The target is a DUF6879 domain-containing protein from Actinomadura sp. BRA 177, possibly represented here by a single domain.

Target sequence: MLCKNHFTMLHLDGFGAGSAWFGLIRAAVARGVAVRRARLVSEPVTDYIRFEHAVSGLHNVPAGEQIRWLSRRCASDLALPGNDFWVFDNRLVRFHHFSGDGQPLDDEFSEDPWVISLCLGAFEAVWSRAVDQAEFEPR

Starting minibinder sequence: MSRRRWRIYRAKNGKVLVVYPDDDGDATLRLLDKDGDVIFEVELPDVSDDTVDKLVEALIKLFMDD

Predicted complex (target, then binder):
């Protein structure tokens, strides 16, 4: 049994949840890992975000992913890392980079304790304000 | 050879939603614009028919009822 059983994600700009992401969720949950994703969005939301919210509620959450949503206007006083990231087991950060057109680029990994602490703090700050998937209405 | 079949839903605004079931319990949903270009696509691994039905209903309401 793992002592640190958390995958956390701060999801700012990324497009395209895919089968690879869903597979990671399913595998993690099967091992007893808590998977939490904080999704920050600008309102009024795009059609893509409305689509993402529907899929998240009907597929990702039932698979065991915990998802909360926050309007970006409610995060003005938070210090957030500039890129989307995952933190795995409080030991590894994976940053996702995107082009200006939203195309996925190479990921960046860090085991630096300062980077990990920064990302976890940012995630928890957003998470504490964010609204559960089932209660969030994209506008 | 599954009881799951392709489903095609066409909206008055020209959008088309296509559901592609596959052999290993996955399904792909693809939303097309009036010109046939893909707006977005998602592959849903290991998805029940009930979940697909609910998602289709939600997507029709969101994108296709206008």
């Amino acid at each position: 049994m793992l002592c640190k059983n958390h995958f956390t994600m701060l999801h700012l700009d990324g497009f395209g949840a895919g089968s690879a992401w869903f597979g990671l969720i399913r595998a993690a949950v099967a091992r007893g890992v808590a998977v939490r994703r904080a999704r920050l969005v600008s309102e009024p939301v795009t059609d893509y975000i409305r689509f993402e919210h529907a899929v998240s509620g009907l597929h990702n959450v039932p698979a065991g992913e915990q998802i909360r949503w926050l309007s970006r206007r409610c995060a003005s006083d938070l210090a957030l890392p500039g890129n989307d990231f995952w933190v795995f087991d409080n030991r590894l950060v994976r940053f996702h980079h995107f082009s200006g057109d939203g195309q996925p680029l190479d990921d960046e990994f860090s085991e630096d304790p300062w980077v990990i602490s920064l990302c976890l703090g940012a995630f928890e700050a957003v998470w504490s304000r964010a609204v559960d998937q089932a209660e969030f209405e994209p506008r | 050879m599954s009881r799951r079949r392709w489903r095609i839903y066409r909206a008055k605004n020209g959008k088309v939603l296509v559901v592609y079931p596959d052999d290993d319990g996955d399904a792909t949903l693809r939303l097309l614009d009036k010109d046939g270009d893909v707006i977005f696509e998602v592959e849903l691994p290991d998805v029940s028919d009930d979940t697909v039905d609910k998602l289709v209903e939600a997507l029709i309401k969101l994108f296709m009822d206008d």

All structures and outcomes that follow are computed predictions, plausible but not verified by measurement.

## Candidate 1: V47H

When V47H is compared with the starting design, the predicted advantage in binding lies with the starting design. The binder's V47 sits in a loop and rests against the target's H59. With histidine in its place, the model cannot position the binder reliably. A larger, polar ring may suit this spot less well than a compact aliphatic group, and the mutation is dropped.

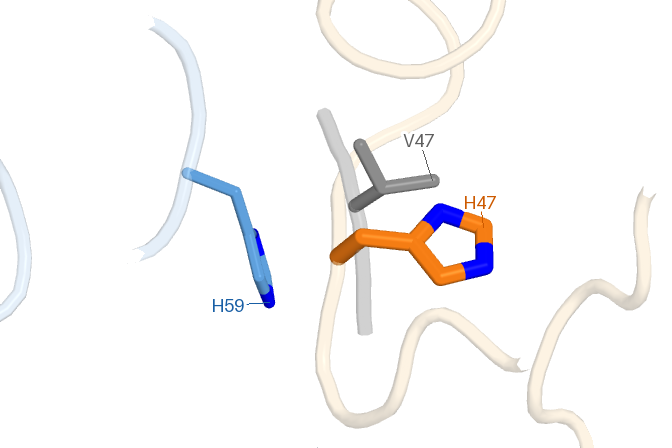
V47H beside the target's H59, with the old side chain in gray, the new one in orange and the target in blue. Here and below, any dashes link polar atoms that lie close in one sampled model; only those that persist from model to model count as bonds in the text.

## Candidate 2: L29F and V56I

Modeled together, L29F and V56I appear to enhance binding greatly. In the binder's third strand, L29 has no stable contact with the target, whereas F29 reaches the target's F51. Position 56, in the binder's helix, makes no lasting contact before or after.

The fourth strand also adjusts: I39 meets the target's D47, V42 meets its Y48, and L44 exchanges the target's H59 for F51. The new pairing of aromatic rings is an attractive explanation, but the mutations arrive together and neither can take sole credit. Both enter the working design, the best candidate so far.

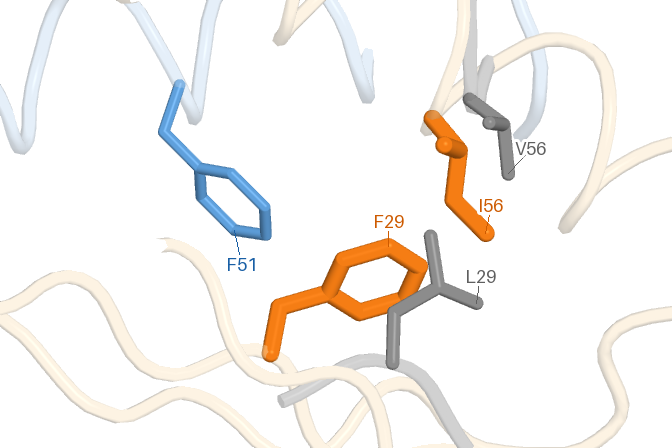
L29F and V56I, shown with the target's F51.

## Candidate 3: K15E

The K15E mutation seems to hurt predicted binding severely. K15, in the binder's second strand, forms a salt bridge with the target's D47, and glutamate keeps no stable contact. The binder shifts: its T51 gains the target's L58, but I39 and F40 lose the target's D47, and V42 loses its Y48. Replacing an attraction with a like charge probably unsettles this edge of the interface. K15 is retained.

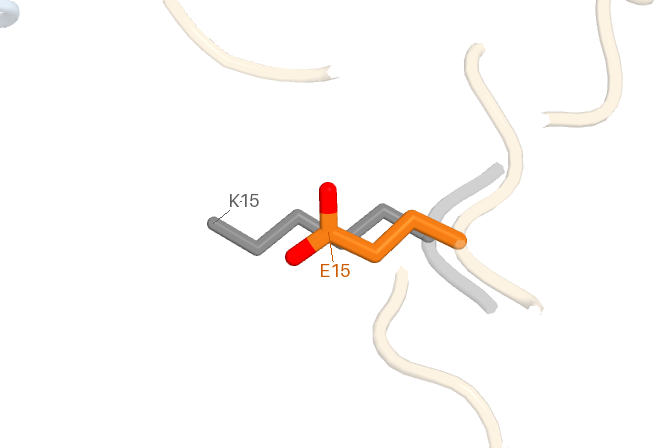
K15E, with the previous binder superimposed on the new pose and no target residue near enough to draw.

## Candidate 4: F63N

For F63N, the prediction is essentially unchanged binding. F63, near the end of the binder's helix, lies against the target's D47 and R50. Asparagine keeps the contact with R50 and forms hydrogen bonds to D47, including its backbone, while the binder's T51 picks up the target's L58. Polar bonding may compensate for the lost ring surface at this charged patch. With no clear gain, the working design keeps F63.

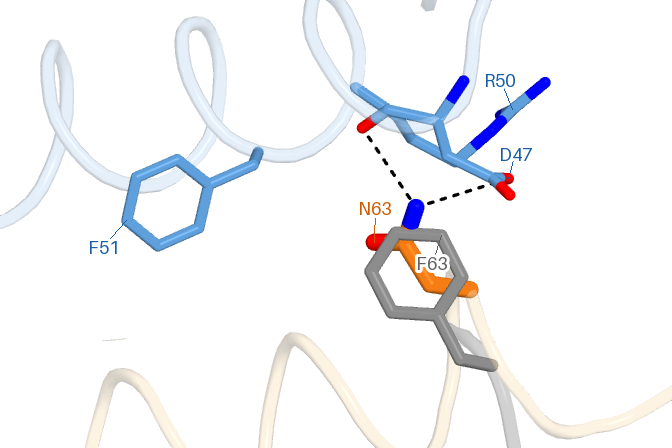
F63N with the target's D47, R50 and F51.

## Candidate 5: F40Y

Set against the working design, F40Y is at a large disadvantage in predicted binding. F40, in the binder's fourth strand, touches the target's D47, Y48 and F51, and tyrosine keeps only Y48. Its neighbors suffer too, as I39, V42 and L44 lose the target's D47, Y48 and F51, respectively. The added hydroxyl presumably finds too little room, or no suitable partner, and displaces the strand. F40 stays.

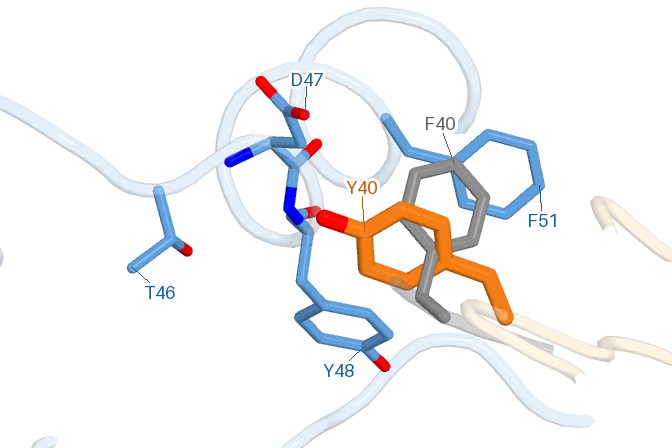
F40Y among the target's T46, D47, Y48 and F51.

## Candidate 6: A11G

The mutation modeled here is A11G, and it appears to strengthen binding. Position 11 lies in the binder's first strand, and neither alanine nor glycine makes a lasting contact with the target. Glycine allows more backbone conformations, so an effect through the binder's own fold is conceivable, but the contacts do not explain the result. G11 is carried forward.

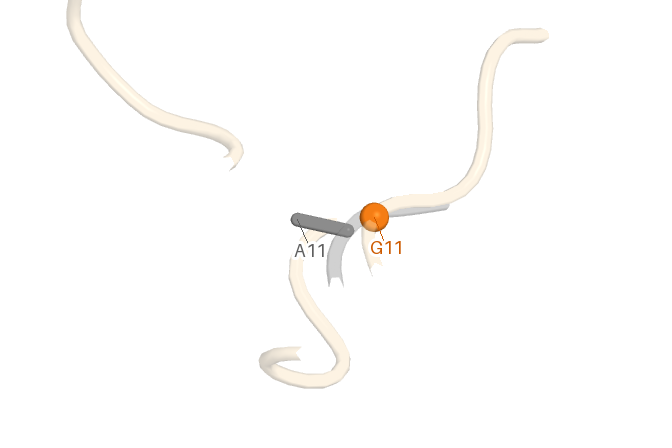
A11G, with no target residue close enough to appear.

## Candidate 7: F40W and V42M

The combination of F40W and V42M seems to weaken predicted binding sharply. In the working design, both of these fourth-strand residues contact the target's Y48 and F51, with F40 also reaching its D47 and V42 its A17. Once both are enlarged, no dependable bound arrangement emerges. Crowding is a reasonable inference and agrees with F40Y, although the blame cannot be divided between the mutations. Neither is kept.

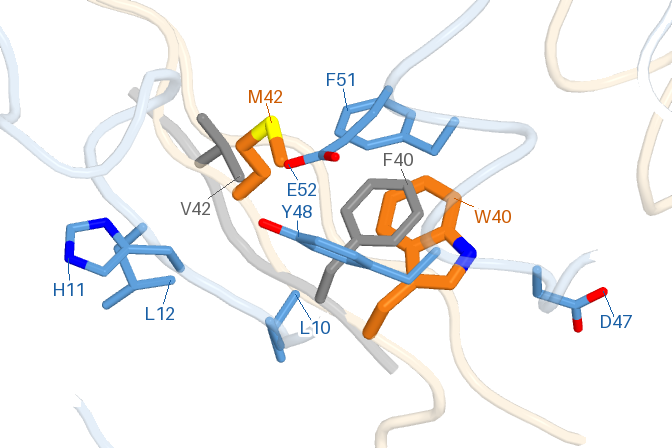
F40W and V42M with nearby target residues, including D47, Y48, F51 and E52.

## Candidate 8: D23K

With D23K, the model predicts little or no effect on binding. The position lies in a binder loop and has no persistent target contact with either charge. Unlike the reversal at position 15, this one breaks no salt bridge to the target, which may be why it is tolerated. The working design retains D23.

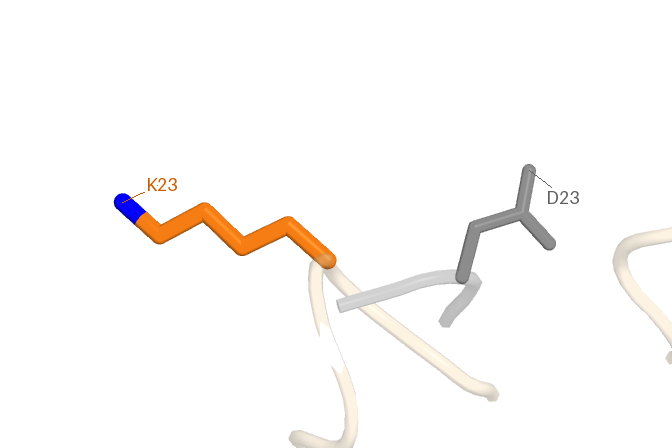
D23K, with the earlier binder overlaid on the new pose and no target residue within drawing range.

## Candidate 9: V47I

Between V47I and the working design, predicted binding favors the variant. Isoleucine preserves this binder loop's contact with the target's H59, and the binder's T51 comes to rest against the target's L58. That additional contact also arises with K15E and F63N, so it is unlikely to explain the gain alone. Isoleucine may fill the space beside H59 more fully while keeping the branched, nonpolar character that histidine lacks. I47 joins the working design.

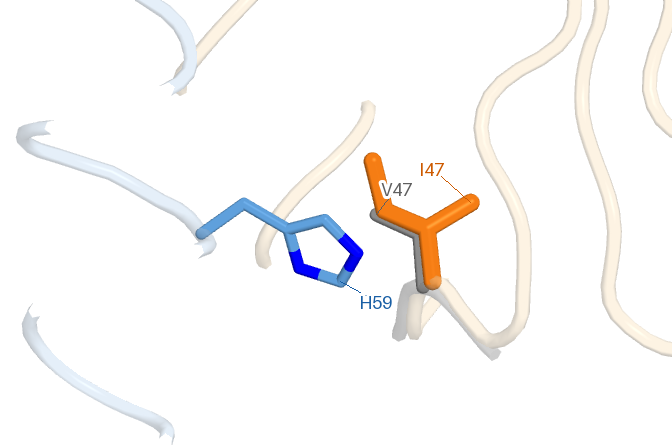
V47I next to the target's H59.

## Candidate 10: F29A

When F29A is modeled, binding appears to be badly impaired. Alanine removes the ring through which the binder's third strand meets the target's F51, and the model no longer settles on a credible complex. Because I56 is still present, this candidate shows that the side chain at position 29 matters in its own right, probably by filling the space against F51. F29 is kept.

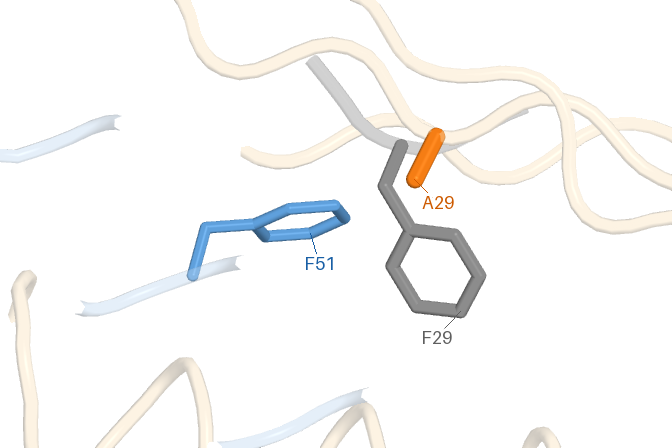
F29A opposite the target's F51.

## Candidate 11: E43K and F63H

Together, E43K and F63H seem to do considerable harm to predicted binding. In the binder's fourth strand, E43 only grazes the target's G18, and lysine similarly grazes its S19. In the binder's helix, H63 keeps the target's D47 and R50 and forms a hydrogen bond to the D47 backbone, but loses the contact that F63 makes with the target's F51.

That loss may contribute, yet the earlier tolerance of asparagine argues against blaming polarity at position 63 alone. The effects cannot be separated, and both mutations are discarded.

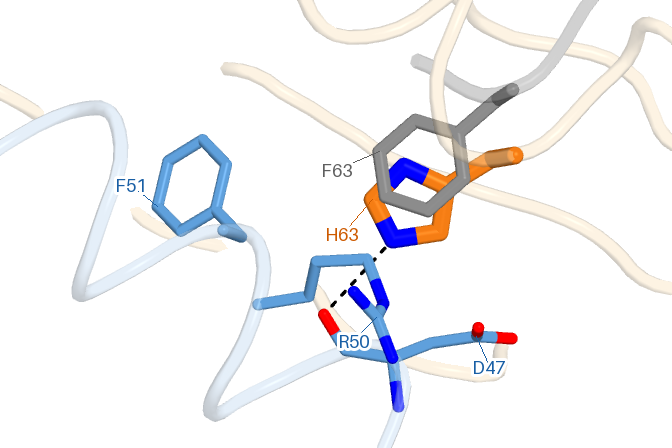
F63H with the target's D47, R50 and F51.

## Candidate 12: F63G

For F63G, the prediction is reduced binding. Glycine gives up the contacts of the binder's F63 with the target's D47, R50 and F51, and a new contact between the binder's L31 and the target's D47 evidently does not make up for them. Read alongside F63N, this suggests that the position needs a side chain able to engage the target, though not necessarily an aromatic one. Glycine may also loosen the end of the helix. F63 remains.

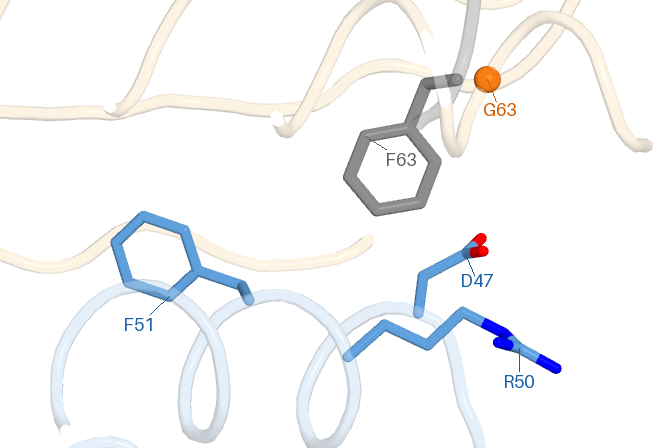
F63G facing the target's D47, R50 and F51.

## Candidate 13: F29Y

In a comparison of F29Y with the working design, predicted binding strongly favors the working design. Tyrosine retains the ring that the binder's F29 presents to the target's F51, yet the model finds no trustworthy placement for the binder. Aromaticity alone therefore seems insufficient. As at position 40, the hydroxyl may clash or be buried without a hydrogen-bonding partner. The mutation is set aside.

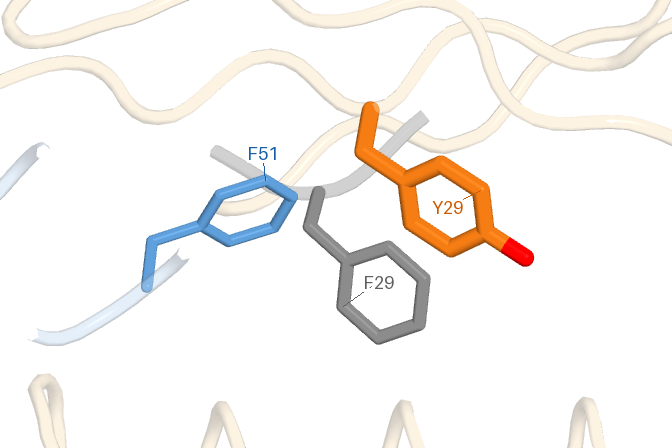
F29Y near the target's F51.

## Candidate 14: F29I

Here the model examines F29I, which appears to impair binding. Isoleucine still touches the target's F51 from the binder's third strand, and the penalty is smaller than with alanine or tyrosine. Taken together, these substitutions suggest that nonpolar bulk preserves the contact, while the broad, flat face of phenylalanine fits it better. The working design keeps F29.

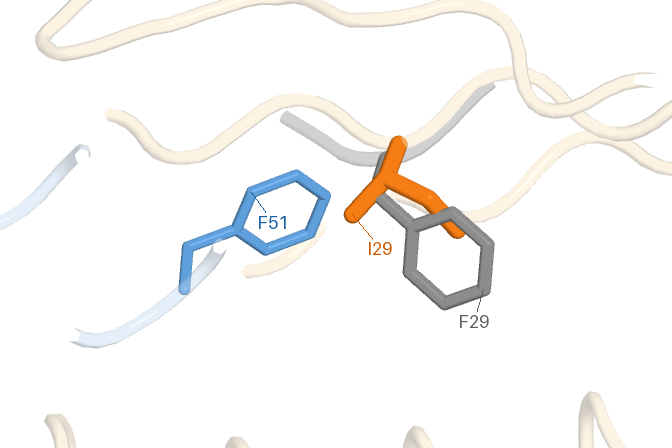
F29I alongside the target's F51.

## Candidate 15: I39M

The I39M substitution seems to lower predicted binding. Both side chains contact the target's D47 from the binder's fourth strand, but with methionine, L44 farther along that strand loses the target's F51. Branched isoleucine favors strand geometry and may hold this segment in place better than flexible methionine. I39 is retained.

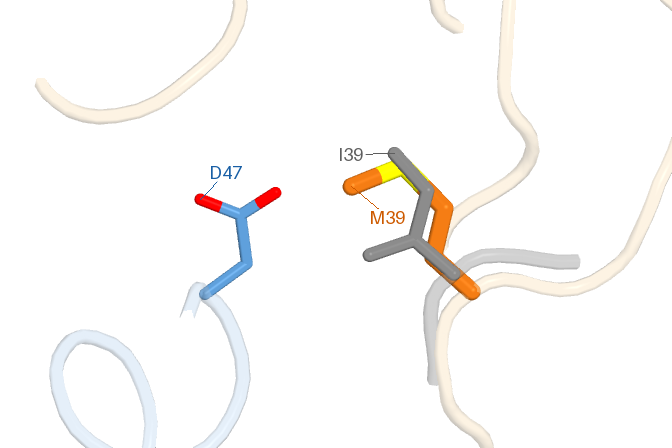
I39M beside the target's D47.

## Candidate 16: L62K

For L62K, the model predicts weaker binding. L62, in the binder's helix, only brushes the target's R50, whereas lysine lies against the target's A54. The new contact does not account for the decline. Possible causes are a positive charge brought near R50 and the loss of leucine's nonpolar support within the binder. L62 stays.

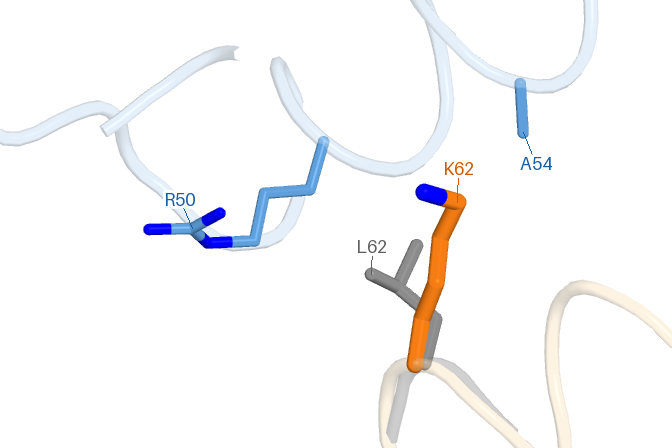
L62K with the target's R50 and A54.

## The resulting design

The best design overall is candidate 9, which carries A11G, L29F, V47I and V56I. Its interface is modeled with confidence, and its predicted binding is far better than that of the starting design.

Final sequence: MSRRRWRIYRGKNGKVLVVYPDDDGDATFRLLDKDGDVIFEVELPDISDDTVDKLIEALIKLFMDD

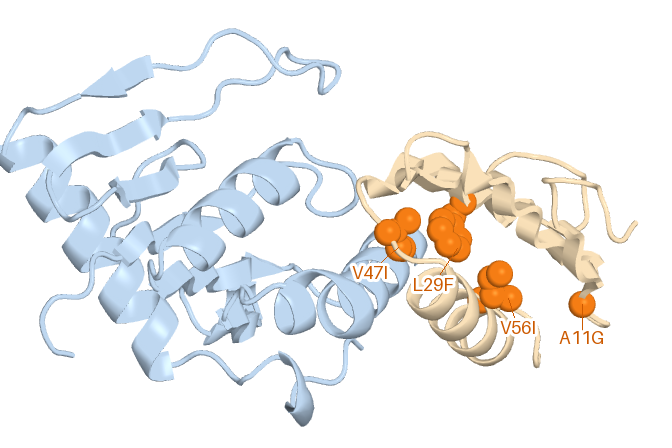
The complete final complex, with the target in pale blue, the binder in pale orange and side chains that differ from the start as orange spheres.

## What the target favors

The predictions favor a closely fitted nonpolar surface around the target's F51, supplied by the binder's F29, F40, V42, L44, L59 and F63. Phenylalanine is preferred at positions 29 and 40. Tyrosine at either, a smaller side chain at 29, and joint enlargement of 40 and 42 are best avoided.

Near the target's D47, the model favors isoleucine over methionine at binder position 39, and lysine over glutamate at 15, although the K15 salt bridge is not among the final design's stable contacts. Binder position 63, facing the target's D47 and R50, accepts phenylalanine or, in an earlier working design, hydrogen-bonding asparagine, but glycine is disfavored. Leucine is preferred to lysine at position 62.

Beside the target's H59, the predictions favor a branched aliphatic residue at binder position 47, with isoleucine ahead of valine and histidine to be avoided. Away from the interface, glycine is favored at position 11 for reasons that remain unclear.

The remaining contacts are not tested by mutation. The binder's P45 meets the target's G18 and F22 and makes a backbone hydrogen bond to its H59, while the binder's D46 forms a salt bridge with the target's R26. The binder's T51, K54 and L55 cover the target's L58, with L55 also reaching its A54 and V55. The modeled interface thus suggests keeping an acidic residue opposite R26 and nonpolar surface along the target's helix from F51 to L58.